# Designing a minibinder for a PilZ domain-containing protein

The target is a PilZ domain-containing protein from Gammaproteobacteria.

Target sequence: MSIDQERRDFFRIEDEVTMQLTPQSAPVGNDTSPVDQLDSSLPEEFIILNQLRKLDNDSVQLMRSIQDKHRDIAQYFKTQNDKFELLSRYIANQLKDNFKLHQVNISGSGLKFHDSKDYPVNSNWHLKLLLYPDCYGFYCQTKVIQCEPKDKGFDVTLEFTNINTHDQDELVKHITRLQSQKLRKERLGH

Starting binder: MDELEDILRIAAENLSDEDFDEFTDAFYRILRRYRHDDFSESFEDLYDRLLPLLEEFFERVRRRSQ

A model of the two together, with the target as the first chain:
């Protein structure tokens, strides 16, 4: 694998995510309004969850400094953060009517999943994605680059075609965390 | 990507849970810069940044054992 492809793919890792795919440009009587162009916008729940995640990220170094010197105080703040995580999961659960849990193989540049529905190769789809456990939600545009029959359905591969830098950074951060947790479990679970 | 996973695995095997979490965050920040730079950086340049990071954390372990 070339270094350029490694820079774009990073790690590929199995994950369980909540996601929704919507066709890009809904052909409803050719009525293309500004509201239809806002399919890329995040639900208000995603916005709130992203703001909470951003505040947590901004405080990570401060929490480590506190933990090094004042372990009991750091444990108190961890408990408060655990409360916010519970509320975040409740907010994320409000999205379940329109979003489904999927097992995926995800990287910095794309996502692979299995579905009973076929997706035409080169078709474009709006992807709304929610990552766990931090409940970070984002939107991007994707293109189907592969759709192969397998078992009772199809293995579908998406390429992210329009993802902003902040969301891609958060995705790569999430994938790095998953890889590290996998390696830690291998150390501890032996 | 096997080499990057090997660096994480070495850190996971040898660092405390707290040090490994901090290492993972620093590892990510190096990768983030590597991903955002135009393709002027080689894989050797990435190693030149990651190996000193790993050594810094091993120095912490050595100092704590004294």
């Amino acid at each position: 694998m070339s270094i350029d492809q490694e820079r774009r793919d990073f790690f590929r890792i199995e994950d369980e995510v909540t996601m929704q795919l919507t066709p890009q440009s809904a052909p409803v009587g050719n009525d293309t309004s500004p509201v239809d162009q806002l399919d890329s916008s995040l639900p208000e729940e995603f916005i709130i969850l992203n703001q909470l995640r951003k505040l947590d990220n901004d405080s990570v170094q401060l929490m480590r400094s506190i933990q090094d010197k004042h372990r009991d105080i750091a444990q108190y703040f961890k408990t408060q953060n655990d409360k916010f995580e519970l509320l975040s999961r409740y907010i994320a659960n409000q999205l379940k009517d329109n979003f489904k849990l999927h097992q995926v193989n995800i990287s910095g540049s794309g996502l692979k999943f299995h579905d009973s529905k076929d997706y035409p190769v080169n078709s474009n789809w709006h992807l709304k994605l929610l990552l766990y456990p931090d409940c970070y939600g984002f939107y991007c545009q994707t293109k189907v680059i592969q759709c192969e029959p397998k078992d009772k359905g199809f293995d579908v591969t998406l390429e992210f075609t329009n993802i902003n830098t902040h969301d891609q950074d958060e995705l790569v951060k999430h994938i790095t965390r998953l890889q590290s947790q996998k390696l830690r479990k291998e150390r501890l679970g032996h | 990507m096997d080499e990057l996973e090997d660096i994480l695995r070495i850190a996971a095997e040898n660092l405390s849970d707290e040090d490994f979490d901090e290492f993972t965050d620093a590892f990510y920040r190096i990768l983030r810069r590597y991903r955002h730079d135009d393709f002027s950086e080689s894989f050797e340049d990435l190693y030149d940044r990651l190996l000193p990071l790993l050594e810094e954390f091993f120095e912490r372990v050595r100092r704590r054992s004294q």

All structures here are computed, and the effect of each mutation is inferred from those predictions rather than measured.

## The target's Phe10 and Arg184

Leu31, in the binder's second helix, rests against the target's Phe10. What happens with the more flexible side chain of Leu31→Met? The mutation is predicted to be damaging, and the starting design remains the current lead. The mutant cannot be placed reliably on the target, so its contacts offer no explanation.

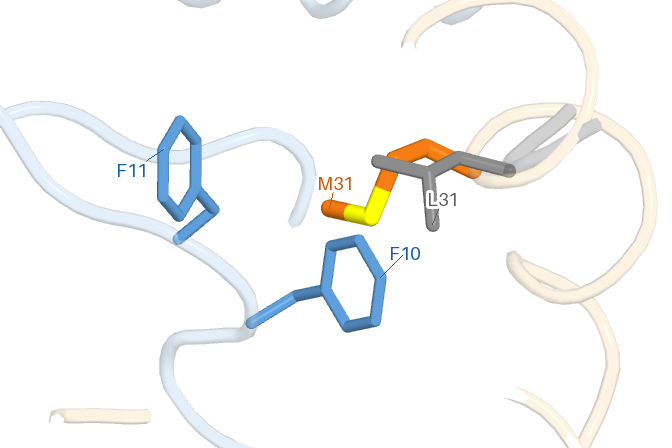
Leu31→Met near the target's Phe10 and Phe11, with the old side chain gray, the new one orange and target residues blue. Throughout, dashed lines are the polar contacts of just the one model drawn; the text follows the consensus of the predictions, so the two can differ.

Ser16, in the loop between the binder's first two helices, has no lasting contact with the target. Can Ser16→Asn matter? It comes out ahead in the prediction and joins the current lead. Asn16 makes a backbone hydrogen bond to the target's Arg184, perhaps because asparagine favors a turn that presents the backbone well.

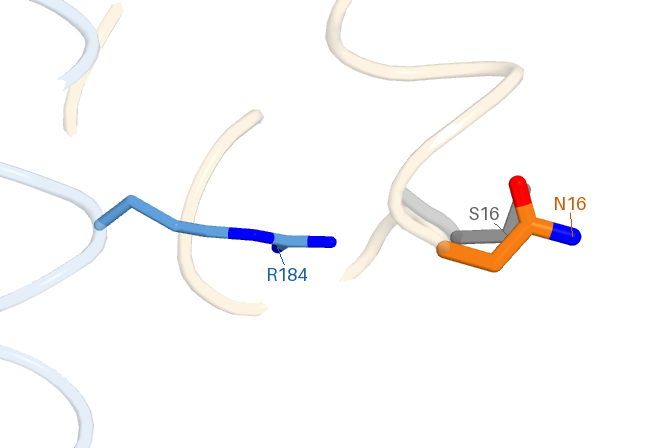
Ser16→Asn beside the target's Arg184.

## The binder's first two helices

Glu5, in the first helix, lies against the target's Leu183. Would Glu5→Arg, which keeps a long side chain but reverses the charge, do as well? It is expected to reduce affinity sharply. No dependable binding arrangement emerges. One possibility is that the acid steadies the binder's Arg9, a helical turn away, which arginine would repel.

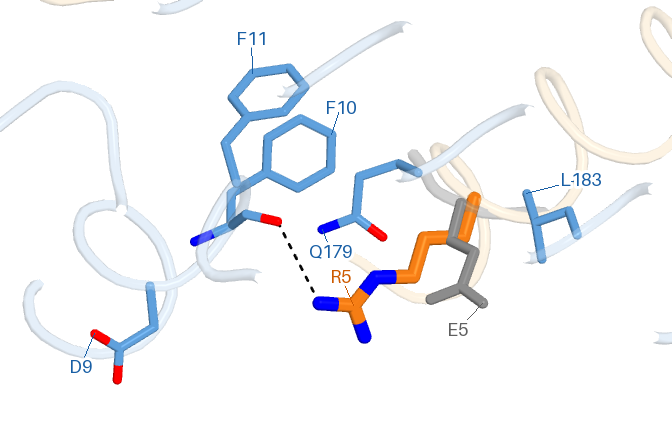
Glu5→Arg with the target's Asp9, Phe10, Phe11, Gln179 and Leu183.

Glu18, early in the second helix, hydrogen-bonds to the target's Gln67 and forms a salt bridge with its Arg71. How does Glu18→Leu fare? The predicted loss is large, and the mutant's position on the target becomes uncertain. A hydrocarbon side chain probably suits these polar surroundings poorly.

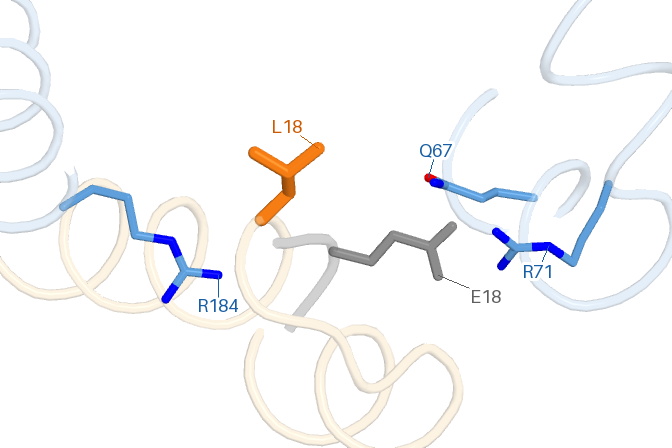
Glu18→Leu, overlaid on the earlier design's pose, with the target's Gln67, Arg71 and Arg184.

Further along that helix, Phe27 nestles against the target's Phe11 and Thr176. Is there room for the hydroxyl added by Phe27→Tyr? This mutant falls far behind in the prediction. The model finds no convincing complex, possibly because the hydroxyl would be crowded or buried without a partner.

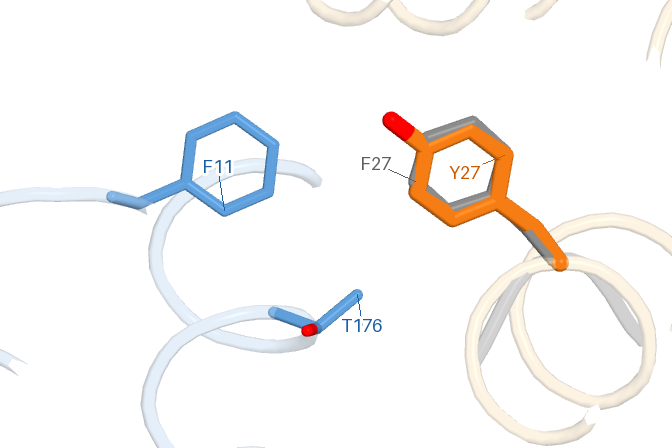
Phe27→Tyr, overlaid on the earlier design's pose, with the target's Phe11 and Thr176.

Phe20, also in the second helix, touches the target's Ser180 and Arg184. What does trading the ring away with Phe20→Leu do? It is predicted to be advantageous and is carried forward. Leu20 keeps only the Arg184 contact. The binder's Asp21 gains a salt bridge to that arginine and its Leu4 reaches the target's Phe10, while its Met1 leaves the target's Glu6 and its Ala12 loses a backbone bond to Arg184. The smaller side chain may let the helices settle differently.

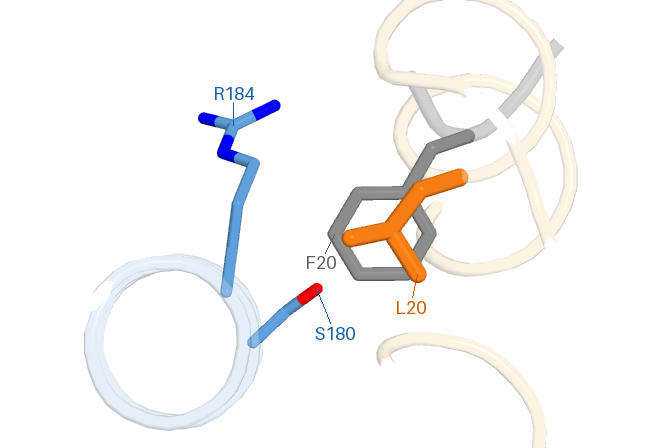
Phe20→Leu beside the target's Ser180 and Arg184.

## The third helix and the loop before it

Tyr47, in the binder's third helix, makes no steady contact with the target. Will Tyr47→Val register at all? It brings a predicted gain and becomes part of the current lead. Val47 does not engage the target either, but the backbones of the binder's Ala12 and Leu15 now bond to the target's Arg184, and Glu13 replaces Ala12 in bonding to its Arg187. The Asp21 salt bridge goes, as does the contact of the binder's His36 with the target's Thr165. The effect is presumably indirect, through the packing of the binder's helices.

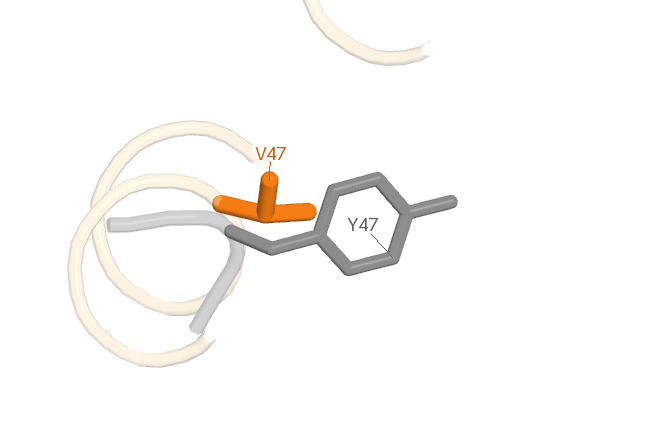
Tyr47→Val, with no target residue close enough to draw.

Ser40, in the preceding loop, also stays clear of the target. What about Ser40→Leu? It is expected to hurt considerably. Leu40 only grazes the target's Ile3 and Arg7. The binder's Arg35 gains contact with Arg7, but its Asp25 loses a salt bridge to the target's Arg64. A small polar residue may be needed to shape this loop.

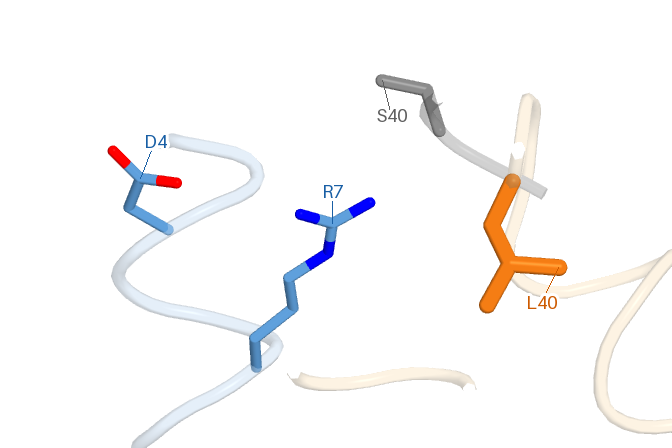
Ser40→Leu near the target's Asp4 and Arg7.

## From the target's aromatic loop to Leu183

Leu8, in the binder's first helix, sits against the target's Phe11 and Gln179. Does the short methyl group of Leu8→Ala suffice? The prediction puts this mutant far behind, with no trustworthy placement on the target. Alanine likely leaves a cavity where leucine covered the aromatic ring.

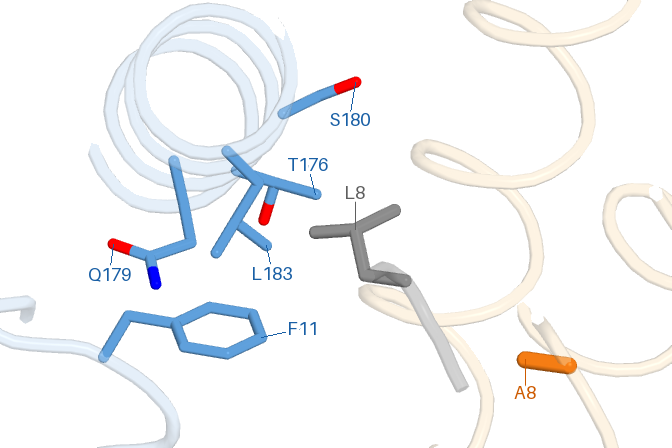
Leu8→Ala, overlaid on the earlier design's pose, with the target's Phe11, Thr176, Gln179, Ser180 and Leu183.

Tyr34, late in the second helix, leans on the target's Phe10. What follows when Tyr34→Phe removes its hydroxyl? The mutation is predicted to be tolerated, though it is not kept. Phe34 still meets Phe10 and adds contact and a backbone hydrogen bond with the target's Arg8. The hydroxyl appears dispensable.

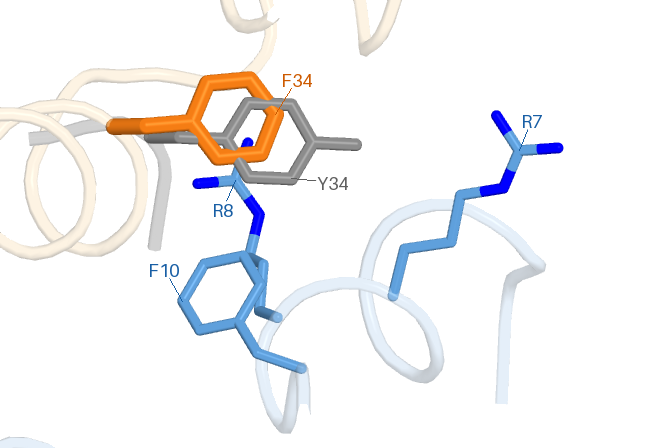
Tyr34→Phe with the target's Arg7, Arg8 and Phe10.

Back in the first helix, Arg9 lies along the target's Leu183 and pairs with its Glu186. Can the uncharged chain of Arg9→Met stand in? A steep drop in affinity is predicted. Met9 loses the salt bridge and only brushes Leu183. New contacts, from the binder's Glu5 to the target's Gln179 and from its Tyr28 to the target's Asp169, do not compensate. Arginine probably serves through both reach and charge.

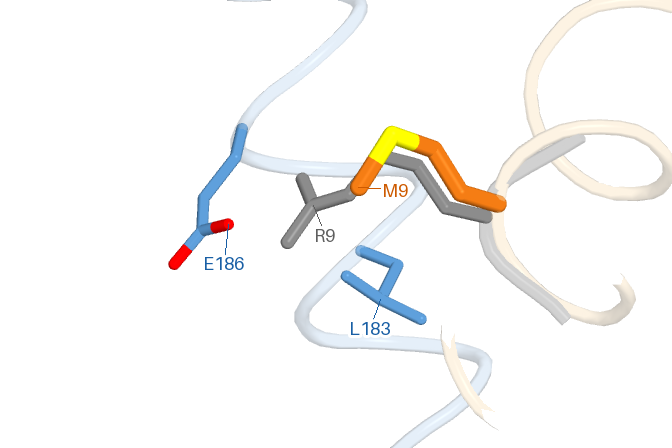
Arg9→Met beside the target's Leu183 and Glu186.

The binder's Leu31 still touches the target's Phe10. How does Leu31→Met behave now that the current lead carries Asn16, Leu20 and Val47? This time the prediction is essentially unchanged, and leucine stays. Met31 reaches the target's Phe10, Phe11 and Thr176 without any advantage. Its effect seems to depend on the rest of the binder.

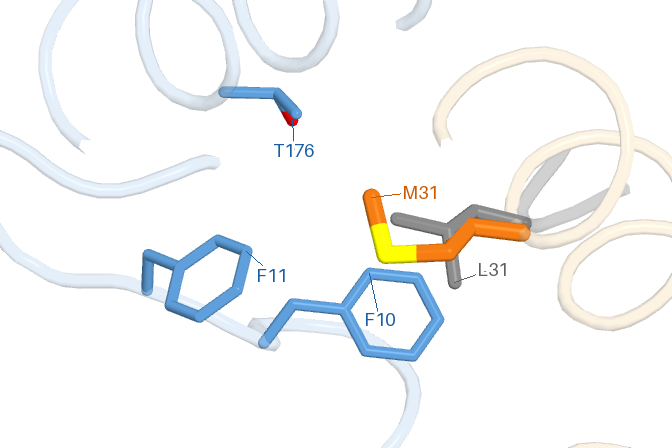
Leu31→Met with the target's Phe10, Phe11 and Thr176.

The binder's Glu5 likewise remains against the target's Leu183. What if it is shortened, as in Glu5→Ala? This is predicted to be very damaging. Ala5 scarcely reaches Leu183. The binder's Arg9 loses the target's Glu186, its Glu13 loses the backbone bond to the target's Arg187, and the salt bridge to the target's Arg64 passes from Asp25 to Glu22. Together with the arginine mutant, this suggests that both the length and the charge of glutamate help seat the first helix.

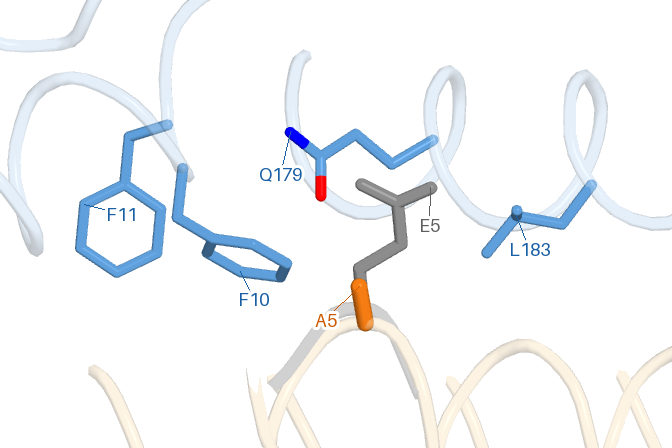
Glu5→Ala with the target's Phe10, Phe11, Gln179 and Leu183.

## The edges and middle of the interface

In the current lead, the binder's Glu18 only skims the target's Gln67. Does the shorter acid of Glu18→Asp change anything? The predicted effect is neutral, and glutamate is retained. Asp18 has no persistent target contact. Given the leucine result, polarity or negative charge may count for more here than a particular bond, although those mutants were made in different backgrounds.

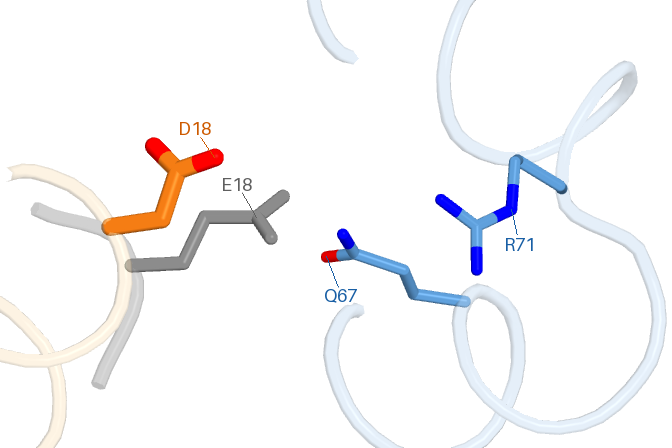
Glu18→Asp near the target's Gln67 and Arg71.

Met1, at the binder's tip, lightly touches the target's Phe10. What comes of Met1→Ser? It comes out level in the prediction and is not adopted. Ser1 forms a backbone-to-backbone hydrogen bond with Phe10, and the methionine side chain seems to have contributed little.

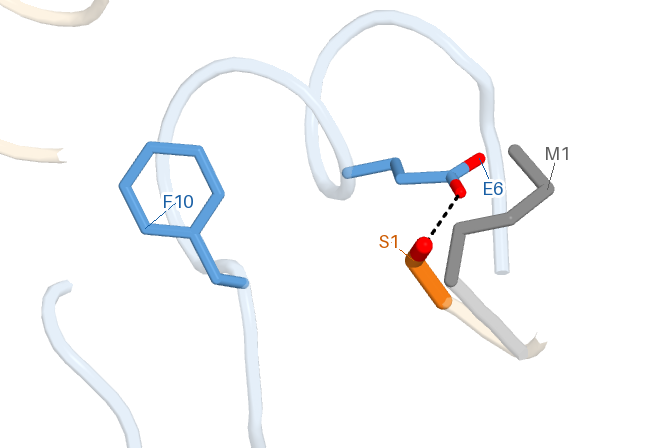
Met1→Ser near the target's Glu6 and Phe10.

Leu15, in the binder's first loop, hydrogen-bonds through its backbone to the target's Arg184. How is the bulkier Leu15→Phe received? It is expected neither to help nor to hurt, so the current lead stands. Phe15 keeps the same bond, as is reasonable for an interaction that does not use the side chain.

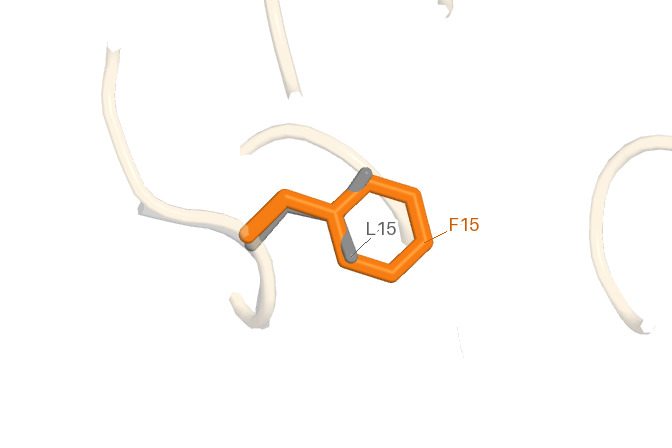
Leu15→Phe, with no target residue close enough to draw.

Thr24, midway along the second helix, fits against the target's Thr176, Arg177 and Ser180, and hydrogen-bonds to that serine. Would the longer Thr24→Met fill this site better? The result is a large predicted loss, and the model no longer docks the binder with any certainty. Methionine lacks the hydroxyl and is probably too big for such a close approach.

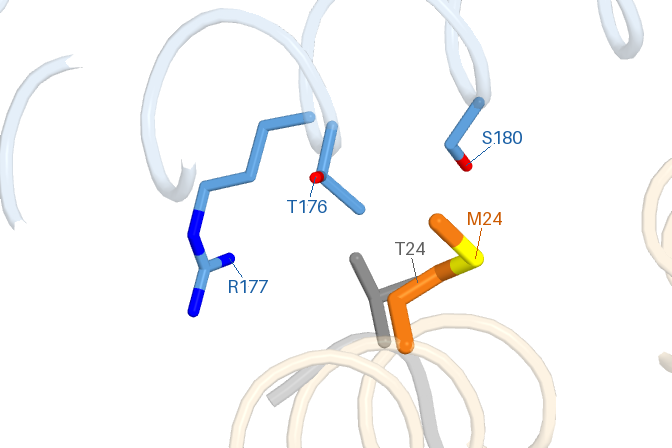
Thr24→Met with the target's Thr176, Arg177 and Ser180.

The binder's Tyr34 still rests on the target's Phe10. What happens when Tyr34→Asp puts a small acid there? It is expected to reduce affinity greatly. Asp34 makes no stable target contact. The binder's Leu4, Asn16 and Arg35 lose contacts with the target's Phe11, Arg184 and Phe10, respectively, though its Tyr28 and Leu46 pick up the target's Asp169 and Arg7. Since phenylalanine was tolerated, the ring is probably what matters.

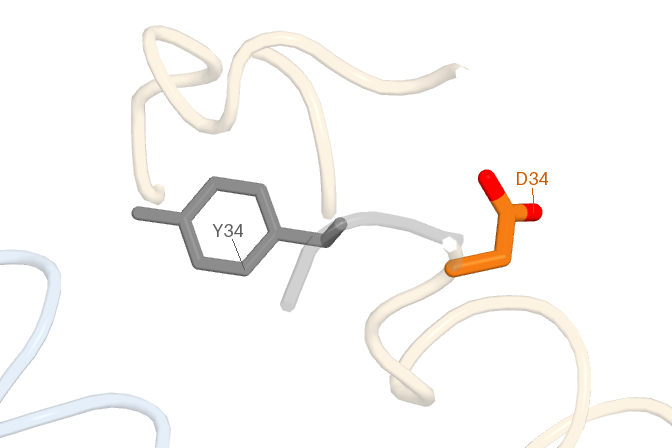
Tyr34→Asp, with the old binder overlaid on the new pose and no target residue close enough to draw.

## What this target wants

The best design carries Ser16→Asn, Phe20→Leu and Tyr47→Val. It comes out far ahead of the starting binder in the prediction, with a confidently modelled interface.

Final binder: MDELEDILRIAAENLNDEDLDEFTDAFYRILRRYRHDDFSESFEDLVDRLLPLLEEFFERVRRRSQ

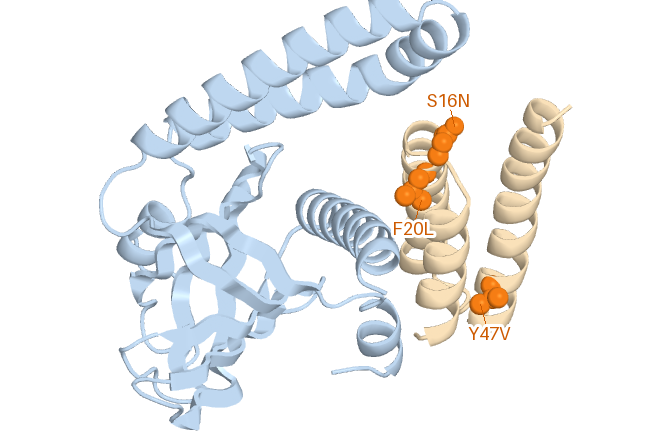
The final complex, with the target pale blue, the binder pale orange and the side chains that differ from the start as orange spheres.

The predictions favor hydrophobic cover for the target's Phe10 and Phe11, supplied by the binder's Leu4, Leu8, Phe27, Leu31 and an aromatic ring at position 34. Along the target's helix, they favor the binder's small, hydrogen-bonding Thr24 at Ser180, its Glu5 and Arg9 against Leu183, and the pairing of Arg9 with Glu186.

The target's Arg184 and Arg187 are met largely by the binder's backbone at positions 12, 13, 15 and 16, with Asn16, Leu20 and, away from the interface, Val47 preferred. In the final model, the binder's Asp17 also pairs with the target's Arg184 and its Asp25 with Arg64 and Arg177, while its Tyr28, Arg35 and His36 engage the target's Asp169. None of these five binder positions was varied.

On the binder, the predictions argue against shrinking Leu8, adding a hydroxyl to Phe27, lengthening Thr24, replacing the ring at 34 with an acid, giving up the charges at 5 and 9, or placing leucine at 18 or 40. Positions 1 and 15 look more forgiving, and extra contacts alone do not ensure a predicted gain.